Substitutions in a nanobody against leucine-rich repeat-containing protein 20

The starting design is a 121-residue nanobody set against leucine-rich repeat-containing protein 20 from Parachela, possibly a single domain of it. All structures and binding effects here are computed, and none is measured.

Target sequence: MAAAGVAVTRVVRRCHEGQRSQNLDLSACTLKSFPDAVYFLLRNTRLLSCMLEQNQITKIPPKFFFNFNALTVLNLRSNRLTSLPDEVSRIGDLRILDISANRFTDFPHVVIHMPKIQVVLAQENEITEVDTADLKSASRSLKQINLQKNPLSRQTHFQLERLTNERALTFDVSCSPYIENFADVD

Starting design: QVQLVESGGGLVQAGGSLRLSCAASGFTFDNYEHAWYRQAPGKEREWVAAIWSGGGNIRYADSVKGRFTISRDNAKNTVYLQMNSLKPEDTAVYYCNVEVINLRPPSQNYWGQGTQVTVSA

Numbering runs sequentially along each chain, without an antibody scheme. The nanobody lies across the target's strands and neighboring loops. In CDR3, Ile101 and Leu103 cover a hydrophobic patch formed by the target's Ile96, Val119 and Leu121, while Glu99 pairs with target Arg95, and Arg104 with target Asp25 and Glu53. From CDR1 and CDR2, Glu33, Trp52 and Asn57 gather around target Lys143.

The first mutant changes His34 to Thr in CDR1, where the histidine has no lasting contact with the target. Relative to the starting design, the substitution does not alter the predicted association. Threonine stays clear of the target too, which probably explains the indifference. His34 remains.

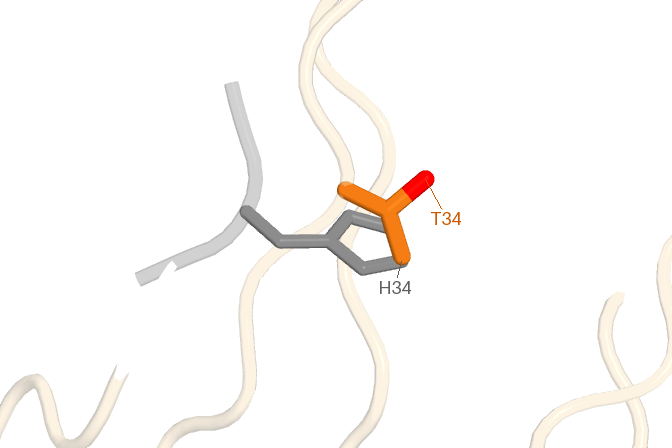
His34 to Thr, with no target residue near enough to draw; close-ups show the old side chain in gray, the new in orange and target residues in blue. Here and below, any dashes link polar atoms that lie close in one sampled model; the discussion ignores those that don't recur across predictions.

Next is Ser107 to Pro in CDR3, where the serine only grazes target Arg95. The substitution has no appreciable effect on predicted binding. Proline finds no steady partner in this pose, so little seems gained or lost, and the starting design remains the working design.

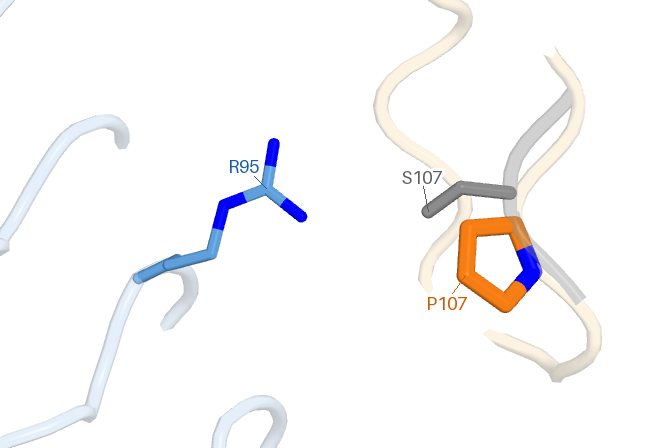
Ser107 to Pro, beside target Arg95.

The next mutant combines Asn31 to Phe in CDR1 with Ile58 to Thr in CDR2. Asn31 brushes target Gln144, and Ile58 has no regular contact. On a quick pass, the pair seems to help predicted binding, and both are carried forward. Phe31 rests on target Ile96 and Val119, while Thr58 stays out of contact. The binder's Ile101 and Ser107 now engage target Arg95, though Arg104 lets go of target Ser27 and Glu53. An aromatic ring covering hydrophobic surface is a plausible cause, but neither substitution is tested alone.

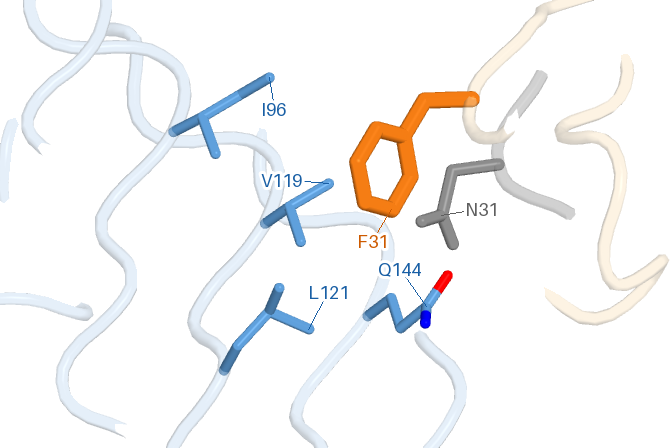
Asn31 to Phe, with target Ile96, Val119, Leu121 and Gln144.

Asn57 to Leu, Asn102 to Thr and Pro105 to Arg come together. Asn57 hydrogen-bonds to target Lys143 and the backbone of Leu142 and Thr170, Asn102 skims target Val73, and Pro105 leans on target Leu48 and Ser49. When this mutant is modeled, the complex is stabilized, and it becomes the working design. Leu57 trades the hydrogen bonds for packing against target Thr170, while Thr102 and Arg105 make only light contact. The binder's Arg104 regains target Glu53, and Leu103 shifts from target Ile96 to Leu121, adding a backbone hydrogen bond to Asn75. A better-seated CDR3 may be responsible, though credit cannot be divided.

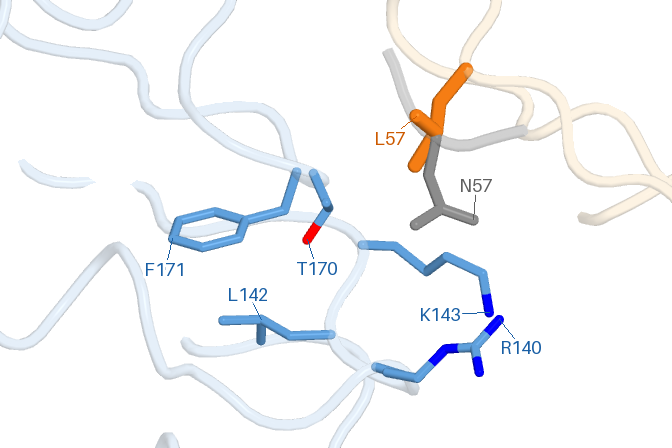
Asn57 to Leu, with target Arg140, Leu142, Lys143, Thr170 and Phe171.

Another mutant pairs Phe31 to Tyr with Ser107 to Lys. Phe31 now lies against target Val119, Leu121 and Gln144, and Ser107 hydrogen-bonds to target Arg95. Its predicted affinity, set against the working design, comes out far behind, and both substitutions are dropped. The pose is too uncertain to read contacts from. Tyrosine may push a hydroxyl into a nonpolar site, and lysine may be repelled by Arg95; either could be enough.

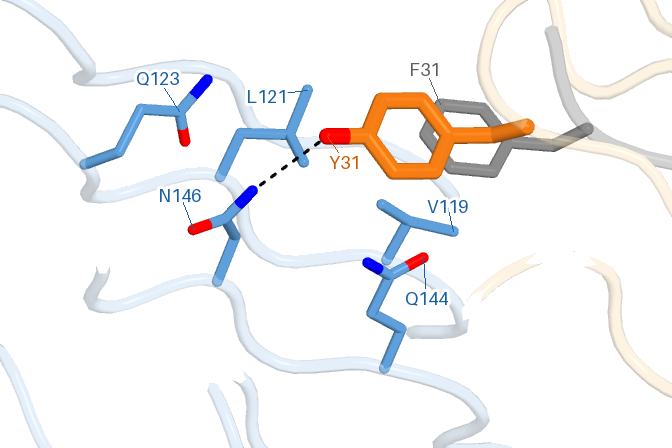
Phe31 to Tyr, with target Val119, Leu121, Gln123, Gln144 and Asn146.

Glu99 to Gln is tried with Arg105 to Pro. Glu99 holds a salt bridge to target Arg95, whereas Arg105 lightly meets target Asn23, Ser49 and Val73. This variant loses predicted affinity and is set aside. Gln99 has no steady partner, and Pro105 settles against Asn23 and Ser49. The binder's Pro106 leaves target Leu48, and Leu103 gives up target Asn75 while regaining Ile96. The missing charge pair is a likely cost, though the proline may also reshape the loop.

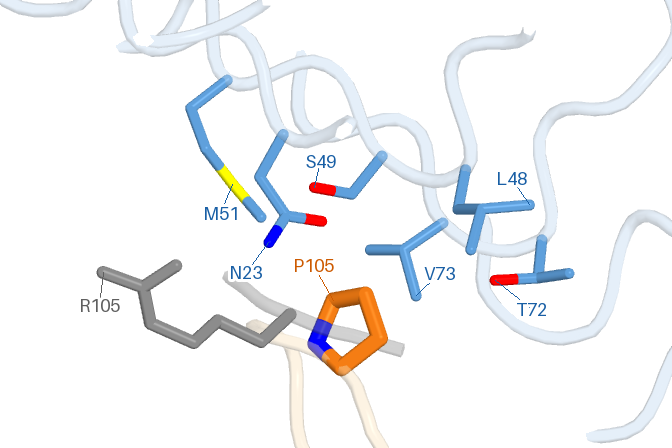
Arg105 to Pro, with target Asn23, Leu48, Ser49, Met51, Thr72 and Val73.

Ser107 to Pro returns, this time replacing a serine that hydrogen-bonds to target Arg95. Relative to the working design, it greatly strengthens the predicted association and is kept. Pro107 nestles against target Thr72 and Arg95. The binder's Phe31 and Leu103 both pick up target Ile96, and Leu103 also reaches Asp98 while losing its bond to Asn75. The intervening substitutions have apparently placed the loop where a rigid ring can fit, so a change that is neutral in one background can matter in another.

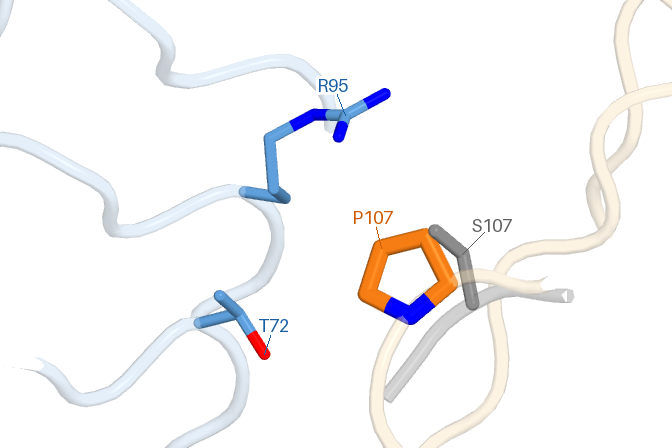
Ser107 to Pro, with target Thr72 and Arg95.

Pro107 to Ala then replaces the ring that lies against target Thr72 and Arg95. The substitution sharply weakens predicted binding, so proline stays. Alanine only just reaches Arg95, and the binder's Leu103 loses target Asp98. Being small and nonpolar is evidently not enough; proline probably supplies both contact surface and backbone restraint.

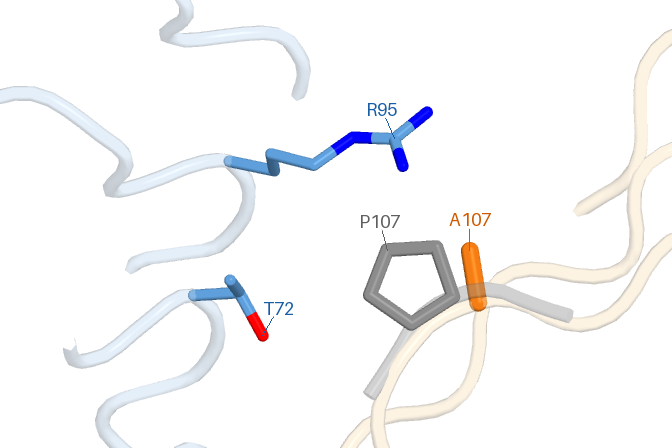
Pro107 to Ala, with target Thr72 and Arg95.

The next mutant carries Phe31 to Leu, Ile101 to Arg and Pro107 to Asp. Phe31 spans target Ile96, Val119, Leu121 and Gln144, Ile101 touches Ile96, and Pro107 meets Thr72 and Arg95. At first look, the set seems to hurt predicted binding badly, and none of it is kept. No reliable pose emerges. A smaller side chain over the patch, a positive charge near Arg95 and the loss of proline are all plausible causes.

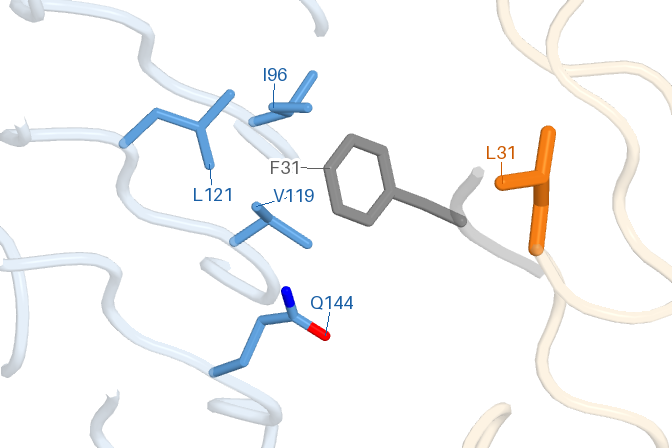
Phe31 to Leu, laid onto the earlier design's pose, with target Ile96, Val119, Leu121 and Gln144.

Arg59 to Lys, Glu99 to Ile and Arg105 to Ser follow as a group. Arg59 sits near the like-charged target Lys143, Glu99 pairs with target Arg95, and Arg105 skirts target Asn23, Ser49, Met51 and Val73. When the group is modeled, the complex is heavily destabilized, and the working design stands. The nanobody cannot be placed with confidence. This is again a mutant that falls back without Glu99, which suggests the salt bridge matters without isolating it.

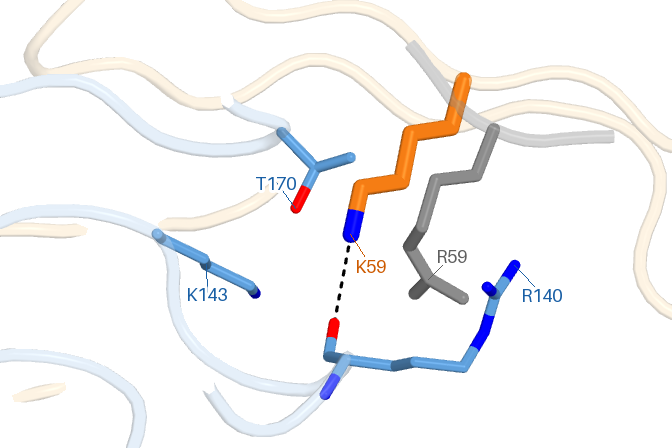
Arg59 to Lys, with target Arg140, Lys143 and Thr170.

Gly55 to Asp adds a side chain at a CDR2 position with no persistent target contact. The variant's predicted affinity comes out about even, and Gly55 remains. Asp55 presses against target Asp172, a like charge, and the binder's Leu57 loses target Lys143. The added contact may offset those costs, or this edge may simply contribute little.

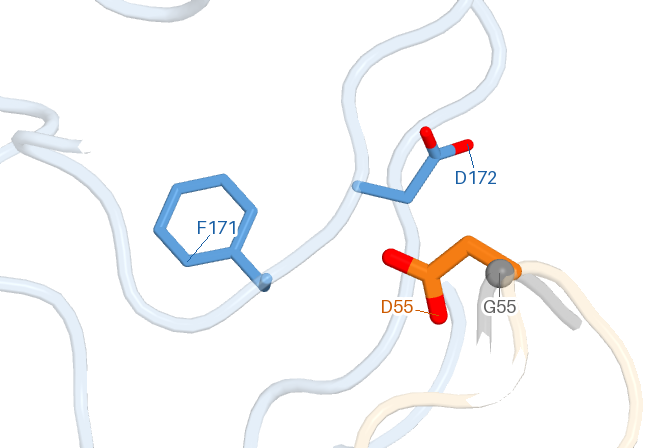
Gly55 to Asp, with target Phe171 and Asp172.

Arg105 to Ser is now tried alone, removing the arginine's glancing contacts with target Asn23, Ser49, Met51 and Val73. The variant roughly keeps its predicted affinity, and the working design is unchanged. Serine makes similar light contacts, apart from Met51, while the binder's Arg104 loses its backbone hydrogen bond to Ser49. The arginine at 105 thus appears dispensable, pointing to positions 99 or 59 in the earlier triple mutant.

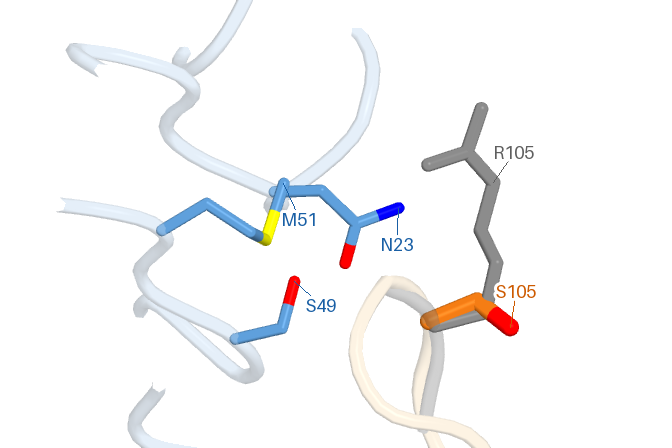
Arg105 to Ser, with target Asn23, Ser49 and Met51.

Thr102 to Val swaps a hydroxyl for a methyl on a residue that faintly touches target Val73 and Ile96. Relative to the working design, it greatly weakens the predicted association and is dropped. There is no dependable pose, and threonine's slight contacts do not explain the loss. Since asparagine and threonine both allow a pose, a polar group here may help shape CDR3.

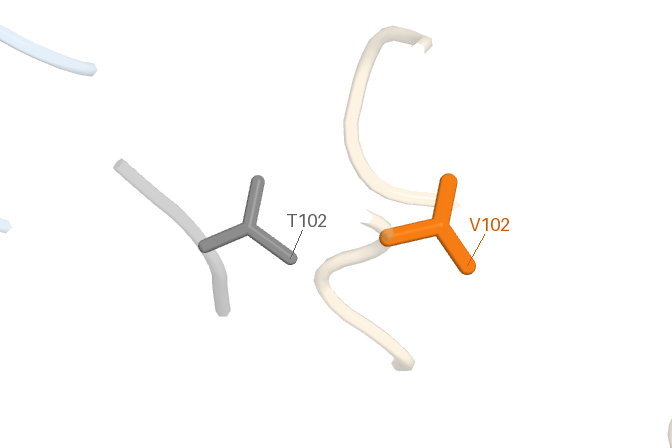
Thr102 to Val, laid onto the earlier design's pose, with no target residue near enough to draw.

Ile101 to Leu moves the branch point of a side chain resting on target Ile96. The substitution improves predicted binding and joins the working design. Leu101 lies against target Arg95 and Gln118 instead. Branching farther from the backbone probably suits the nonpolar stems of those side chains, while the binder's Phe31 and Leu103 still cover Ile96.

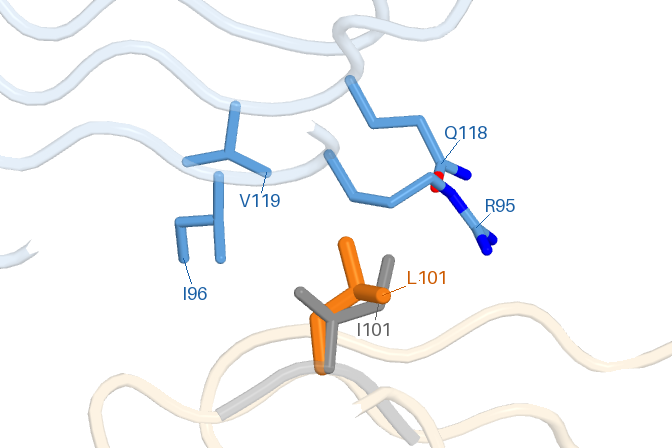
Ile101 to Leu, with target Arg95, Ile96, Gln118 and Val119.

Arg104 to Pro changes a residue that forms salt bridges with target Asp25 and Glu53, lies along Met51 and hydrogen-bonds through its backbone to Ser49. On a quick pass, it seems to hurt predicted binding severely, and Arg104 stays. The modeled pose is no longer trustworthy. Proline cannot pair with the acidic residues and restricts the backbone, so both effects may contribute.

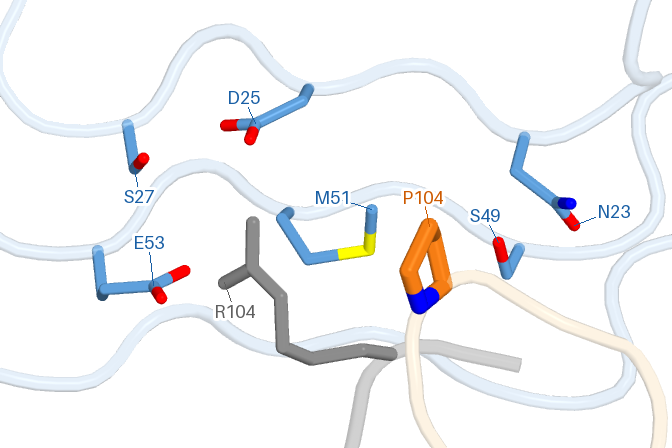
Arg104 to Pro, laid onto the earlier design's pose, with target Asn23, Asp25, Ser27, Ser49, Met51 and Glu53.

The best design overall carries Asn31 to Phe, Asn57 to Leu, Ile58 to Thr, Ile101 to Leu, Asn102 to Thr, Pro105 to Arg and Ser107 to Pro. It is predicted to bind far better than the start, with a confidently modeled interface.

Final design: QVQLVESGGGLVQAGGSLRLSCAASGFTFDFYEHAWYRQAPGKEREWVAAIWSGGGLTRYADSVKGRFTISRDNAKNTVYLQMNSLKPEDTAVYYCNVEVLTLRRPPQNYWGQGTQVTVSA

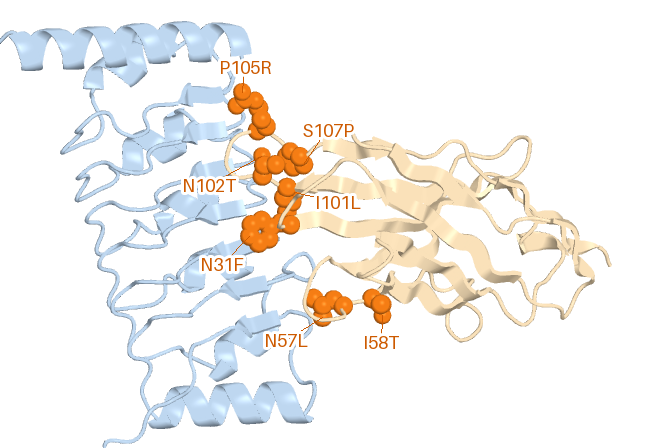
The whole final complex, with the target in pale blue, the binder in pale orange and side chains that differ from the start as orange spheres.

Against this target, the predictions favor a hydrophobic center flanked by matched charges. The binder's Phe31 and Leu103 cover target Ile96, Val119 and Leu121, with Trp52 and Leu57 extending the packing toward Lys143 and Phe171. Target Arg95 is best served by an acidic residue at binder position 99, leucine at 101 and, in this loop arrangement, proline at 107. The binder's Arg104 answers target Asp25 and Glu53, and its Glu33 answers Lys143, although Glu33, Trp52 and Leu103 are never varied. Binder positions 34, 55 and 105 tolerate the single substitutions tried.

The predictions disfavor alanine at 107, valine at 102 and proline at 104. With less certainty, because the substitutions come in groups, they also argue against removing the charge at 99, replacing Phe31 with tyrosine or leucine, and bringing positive side chains near target Arg95.